# Tuning a nanobody against a bacterial four-helix bundle

The target was a four-helix bundle protein from a Deltaproteobacteria bacterium. Its site was a largely helical surface with an adjoining loop, where hydrophobic side chains lay among polar and charged ones.

Target sequence: MPGPNHLQAPSSRLVALRLAQDAAVRLLRALPRSVRGCGDLGDQARRAAVAVALNLAEGHAARGGNRLQHWRVAHGSCQEVKCALSLLEAVGALPEDAAQELLEAFDRVGRVTWGLLRRPGR

Starting nanobody (VHH) sequence: QVQLQESGGGLVQAGGSLRLSCAASGTIVSINFMGWYRQAPGKEREFVATILTNGSTFYADSVKGRFTISRDNAKNTVYLQMNSLKPEDTAVYYCAVIQFGGRNVRYWGQGTQVTVSS

Here is the predicted structure of the unmutated complex.
Amino acid sequence: MPGPNHLQAPSSRLVALRLAQDAAVRLLRALPRSVRGCGDLGDQARRAAVAVALNLAEGHAARGGNRLQHWRVAHGSCQEVKCALSLLEAVGALPEDAAQELLEAFDRVGRVTWGLLRRPGR
Amino acid sequence: QVQLQESGGGLVQAGGSLRLSCAASGTIVSINFMGWYRQAPGKEREFVATILTNGSTFYADSVKGRFTISRDNAKNTVYLQMNSLKPEDTAVYYCAVIQFGGRNVRYWGQGTQVTVSS
């Protein structure tokens, strides 16, 4: 008979949270300590990356309108991270290949989070 | 394909103000960021400010507190309010749009001259 193990894949909520935590850690390790001429850029990126993971975790634990609000913040923070990464690459503070890998990671988090927002009731 | 048209450059005295505008047209995705870079003679192009569709902003240290970026999403237009201008702000200012799809694509305007006299 088909068992629970056959159908037991991680929920989209768990996938989003796991992806966000992994992406945030990779970003925190990759960012330079300071960015010449743009001193707040790294800090903005770090705060946004942590905000993605924190808000997905809080939305995972919440229900209803509170859940959706946290997931909306997580989605917006993903876009903020992607912008900061593009700027870090453009000013030469992050190598192109490192920036691209992180951009793809946060783009994936953003897409899965968007999926949660379209179908929140699970 | 995105086309960018800057306007609002000119000559201004130190301490004065100027407002730049940039209208984007063509195929623009809903999630993008628009911004400004500048290039002084003999120097590399440098980041000035950017704003995301959701209103989040980023500024270079040299302009923070003096320049304010804003956007009108319905018009796909970005604005740069430049106050307390200094001769060091003299440059060609370029509008940029960055769009996310399968690739990160940047579009540049033709530039508008800003000259700040003492």

Residues are numbered sequentially along each chain, without an antibody numbering scheme. All structures and effects on binding came from computational prediction, and none was measured. Each mutant was made from the best design so far, called the parent sequence.

In the starting model, binder F33 in CDR1, L52 and F58 in CDR2, and F100 in CDR3 lay along the helix bearing target C83. From the binder's framework, F47 rested against target C38 and L87, D61 hydrogen-bonded to the target's G37–G39 loop, and K64 formed a salt bridge with target D40.

## CDR2 and CDR3 along the helices

Compared with the starting sequence, the mutant carrying F58T and F100Q showed a large loss of predicted affinity. Binder F58 had nestled among target L41, Q44, E80, C83, A84 and L87, while binder F100 lay against target K82 and L103. With both rings replaced by polar groups, the nanobody could not be placed reliably, perhaps because it buried too little hydrophobic surface.

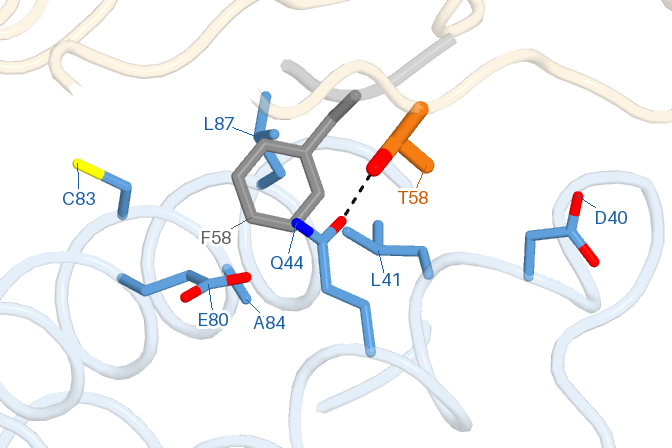
F58T is shown with the old side chain in gray, the new one in orange, and target residues including L41, C83 and L87 in blue. Here and below, any dashes link polar atoms that lie close in one sampled model; the text goes by what most predictions agree on, which may be fewer bonds.

With Q99K and R106W in CDR3, the predicted association improved, and both changes were kept. Binder position 99 made no lasting contact before or after, and W106 did not maintain the glancing contact of R106 with target S86 and A90. Elsewhere, binder F33 replaced I31 against target Q79. These small shifts did not explain the gain.

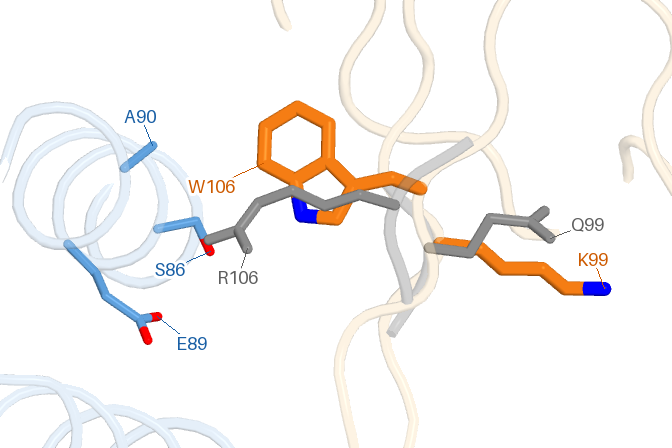
R106W and Q99K are shown with target S86, E89 and A90.

The modeled complex suggested that T57S and F100H greatly loosened binding relative to the parent sequence. Binder T57 had made a backbone hydrogen bond to target Q44, and binder F100 had covered target K82, S86 and L103, but the mutant had no dependable binding mode. Since serine retains the same backbone, the more polar histidine was the likelier cause, although neither change was tested alone.

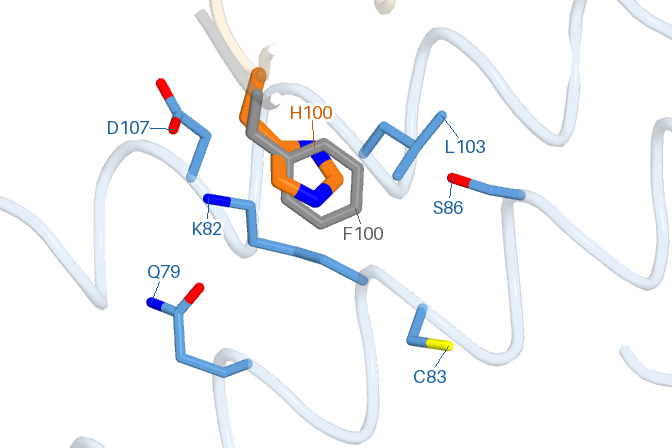
F100H is shown with target K82, S86 and L103.

## CDR1 and the surface around target Q79

Against the parent sequence, the binder carrying F33L and G102E showed a steep drop in computed affinity. Binder F33 had spanned target Q79, K82 and C83, and G102 in CDR3 had grazed target Q100. The mutant's position was too uncertain to assign contacts. Leucine may have fitted poorly, or glutamate may have restricted the loop and brought negative charge near target E104 and D107.

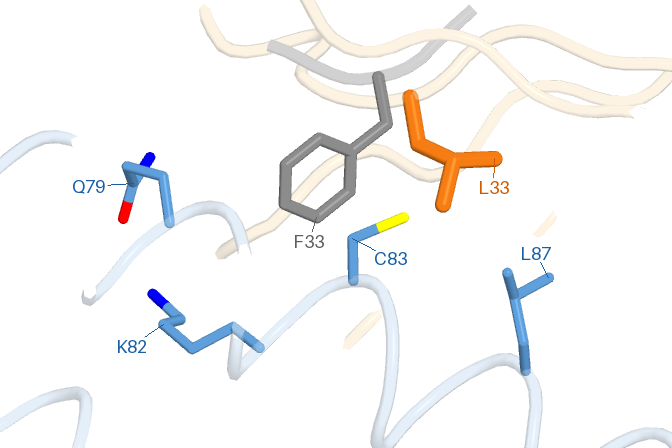
F33L is shown with target Q79, K82 and C83.

With F33V and N54S, the modeled association improved, giving a new parent sequence. The smaller V33 reached only target C83, while binder F100 picked up target Q79 and C83. In CDR2, S54 gave up a faint contact with target G76, and S56 stopped packing against target E80. A ring at position 33 was therefore dispensable here, possibly because F100 took over part of its surface.

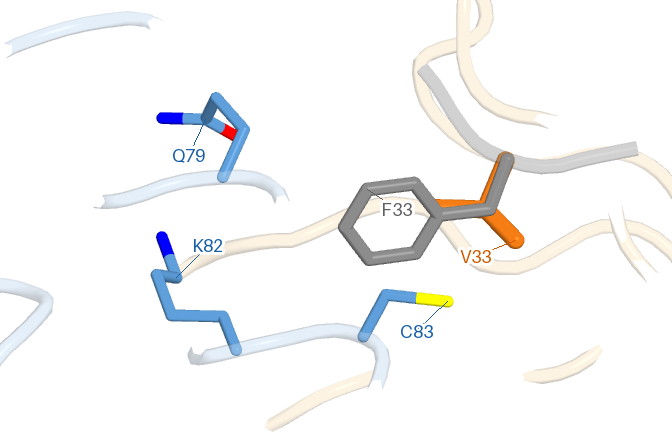
F33V is shown with target Q79, K82 and C83.

Modeling indicated that N32L and S56H made binding much weaker than in the parent sequence. Binder N32 had only brushed target Q79, whereas binder S56 had hydrogen-bonded to target E80. No convincing complex emerged. Histidine may have been too bulky beside E80, or leucine unsuited to the polar edge at Q79.

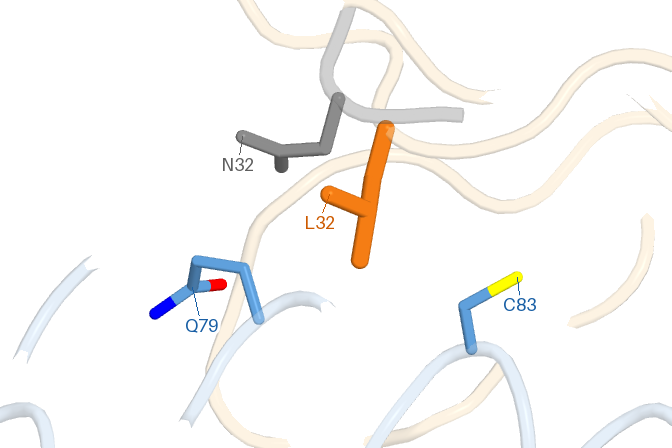
N32L is shown with target Q79 and C83.

## The hydrophobic patch at target C83 and L87

In comparison to the parent sequence, the mutant carrying T50A and F100L showed a loss of predicted affinity. In CDR2, the shorter A50 scarcely reached target L87, against which T50 had packed. Binder L100 still met target Q79, K82 and C83, though it may have covered them less fully than a flat ring. Either change could have thinned the packing.

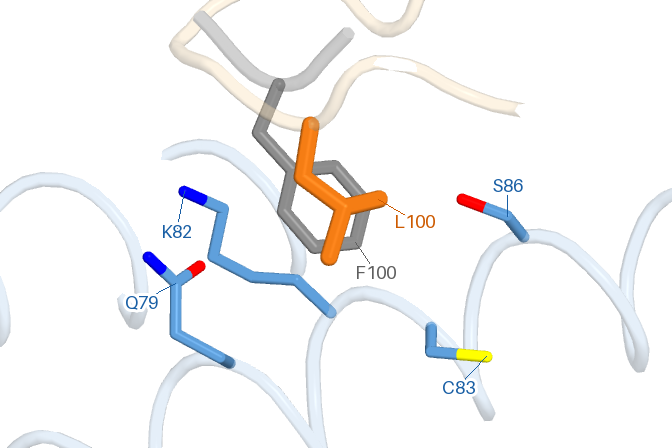
F100L is shown with target Q79, K82 and C83.

With F58M and F100V, the computed association deteriorated sharply. No trustworthy pose remained to replace the contacts of binder F58 around target L41, A84 and L87, or those of binder F100 at target Q79, K82 and C83. Both replacements were nonpolar, which suggested that hydrophobicity alone was not enough at this pair of positions.

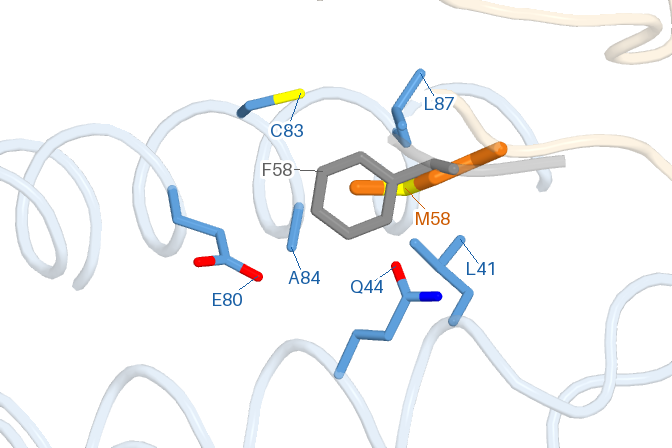
F58M is shown with target L41, C83, A84 and L87.

The modeled complex suggested that F58Y and R103K loosened binding severely. Binder Y58 kept target Q44, C83 and L87 but lost L41, E80 and A84, and the backbone hydrogen bond from binder T57 to target Q44 disappeared. Binder K103 skimmed target Q100, where arginine had made no steady contact, and binder W106 gained target A90. The losses clustered around position 58, suggesting that its pocket accommodated the added hydroxyl poorly.

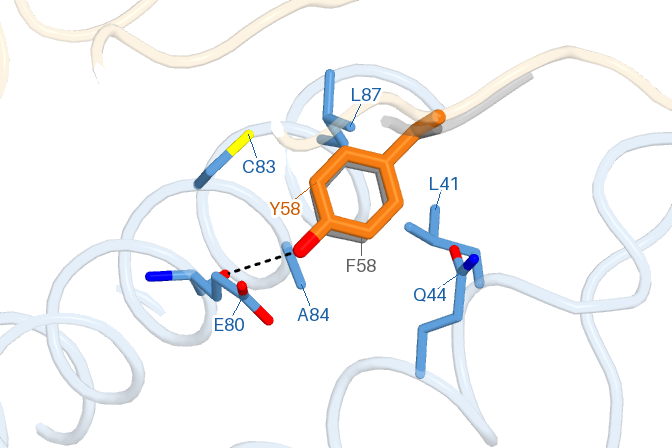
F58Y is shown with target L41, Q44, A84 and L87.

Relative to the parent sequence, the binder carrying F58L and I98H showed a large fall in predicted affinity. Binder F58 had filled the pocket between target L41 and L87, while I98 in CDR3 had only lightly touched target S86. The mutant could not be positioned with confidence. Leucine probably filled the pocket less well than a ring, although the histidine could also have contributed.

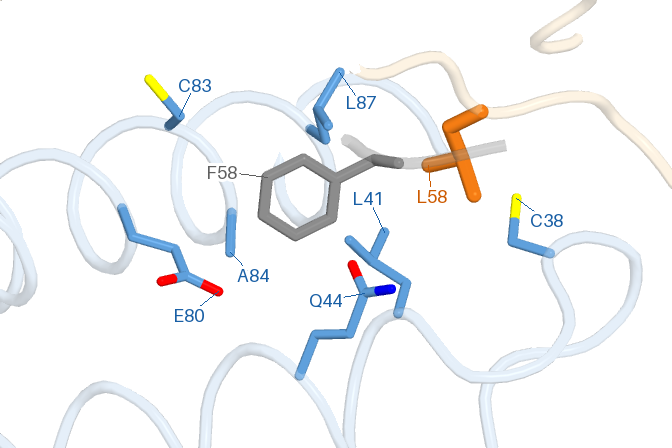
F58L is shown with target L41, C83, A84 and L87.

## The rim of the patch, from target E80 to D107

With S56T alone, the predicted association improved, and the change was carried forward. Serine had hydrogen-bonded to target E80, whereas threonine packed against it, and binder F58 lost its own contact with that residue. The added methyl group may have fitted well against the nonpolar stem of the glutamate.

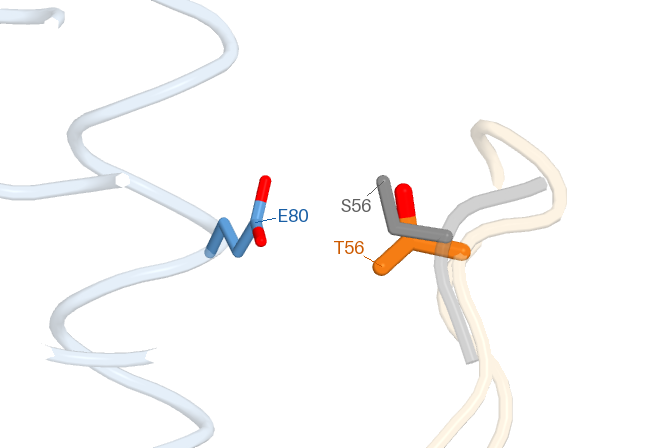
S56T is shown with target E80.

The model suggested that V33F and F100Y tightened binding, and this mutant became the parent sequence. The restored F33 again spanned target Q79, K82 and C83, where valine had met only C83. Binder Y100 kept target K82 but exchanged Q79 and C83 for L103 and D107. Binder N32 also gained a hydrogen bond to target Q79, and binder W106 settled against target A90. The two rings appeared to share out the surface, with tyrosine's hydroxyl plausibly suiting the charged rim, but neither change could be credited separately.

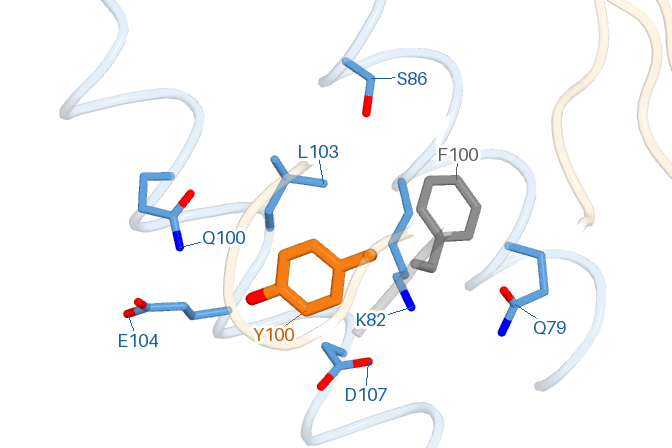
F100Y is shown with target K82, L103 and D107.

Compared with the parent sequence, the mutant carrying L52T and N104V showed lower computed affinity. Binder L52 had covered target Q79, E80 and C83, of which threonine retained only C83. Binder V104 lost asparagine's hydrogen bond to target S86 and merely grazed target S86, Q100 and L103. The bond between binder N32 and target Q79 also vanished, so both packing and polar contacts probably contributed to the loss.

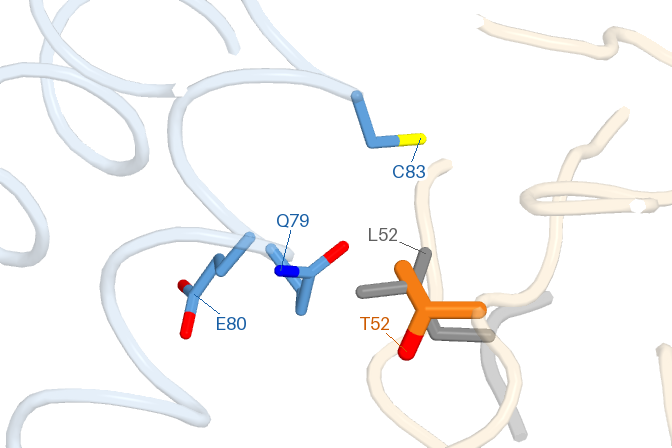
L52T is shown with target Q79, E80 and C83.

With L52V and R103P, the modeled association deteriorated. Binder V52 held target Q79 and C83 but no longer reached E80, while binder position 103 stayed in marginal contact with target Q100. As with threonine, a shorter side chain at position 52 seemed to lack reach, though proline may also have constrained CDR3.

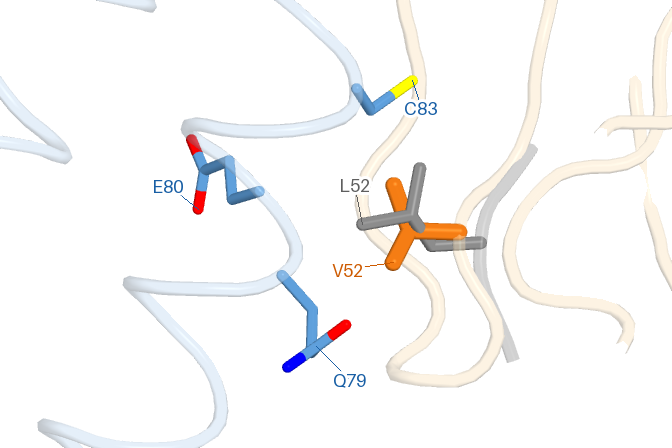
L52V is shown with target Q79, E80 and C83.

The predicted complex indicated that Y100R and R103Y greatly weakened binding. Binder R100 found no stable partner in place of tyrosine's contacts with target K82, L103 and D107, and binder W106 left target A90. Binder Y103 turned a faint contact into packing against target Q100 and L103, but this did not compensate. Arginine at position 100 lacked the ring and may have been repelled by target K82.

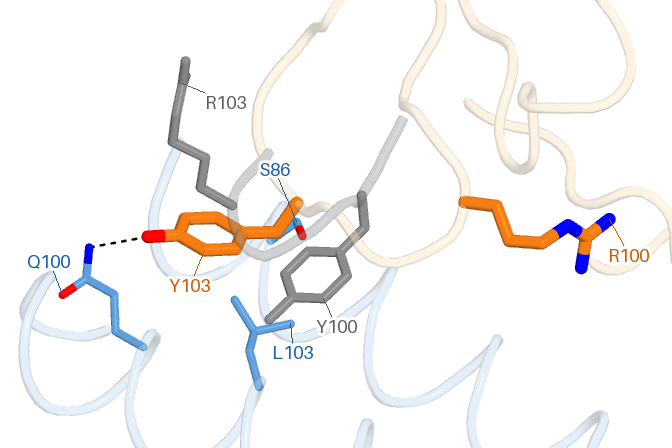
Y100R and R103Y are shown with target S86, Q100 and L103, with the old binder laid onto the new pose.

Against the parent sequence, the binder carrying N32Y and T50P showed a large loss of modeled affinity. Binder Y32 traded the hydrogen bond to target Q79 for glancing contacts with Q79, K82, C83 and S86. Binder position 50 moved from target C83 to L87, and binder F47 gained target V91, but binder T57 lost its bond to target Q44. Proline lacks a backbone NH and may have distorted the strand leading into CDR2, although its effect could not be separated from tyrosine's.

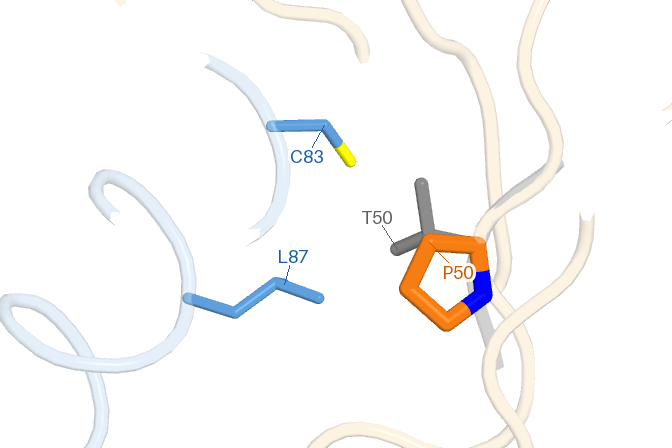
T50P is shown with target C83 and L87.

## The interface as a whole

The best design came from the V33F and F100Y mutant. It differed from the start by N54S, S56T, Q99K, F100Y and R106W, and was predicted to bind far better, with a confidently modeled interface.

Final sequence: QVQLQESGGGLVQAGGSLRLSCAASGTIVSINFMGWYRQAPGKEREFVATILTSGTTFYADSVKGRFTISRDNAKNTVYLQMNSLKPEDTAVYYCAVIKYGGRNVWYWGQGTQVTVSS

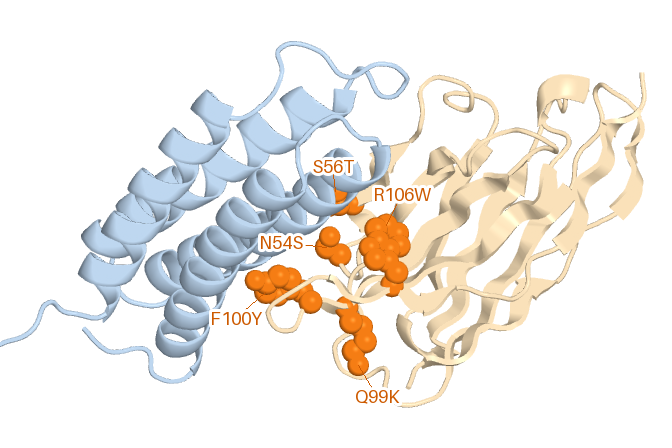
The final complex is shown with the target in pale blue, the binder in pale orange, and side chains that differ from the start as orange spheres.

The predictions favored phenylalanine at binder position 58, seated among target L41, Q44, C83, A84 and L87. Every mutant that replaced it fared far worse, even with tyrosine, although each carried a second change. Around it, they favored leucine's reach at binder position 52 and compact threonines at 50 and 56. Binder F33 and Y100 made the best pairing tried for the surface from target Q79 to D107, though valine at 33 was workable alongside F100.

The favored design also held hydrogen bonds from binder N32, T57, G102 and N104 to target Q79, Q44, Q100 and S86, respectively. Its framework residues F47, D61 and K64 engaged the target's G37–D40 stretch but were never varied. With the caution that paired changes share responsibility, the predictions argued against replacing binder F58, shortening L52, putting aliphatic, charged or strongly polar residues at 100, placing proline at 50, or swapping the small polar residues at 32, 56 and 104 for bulky or nonpolar ones.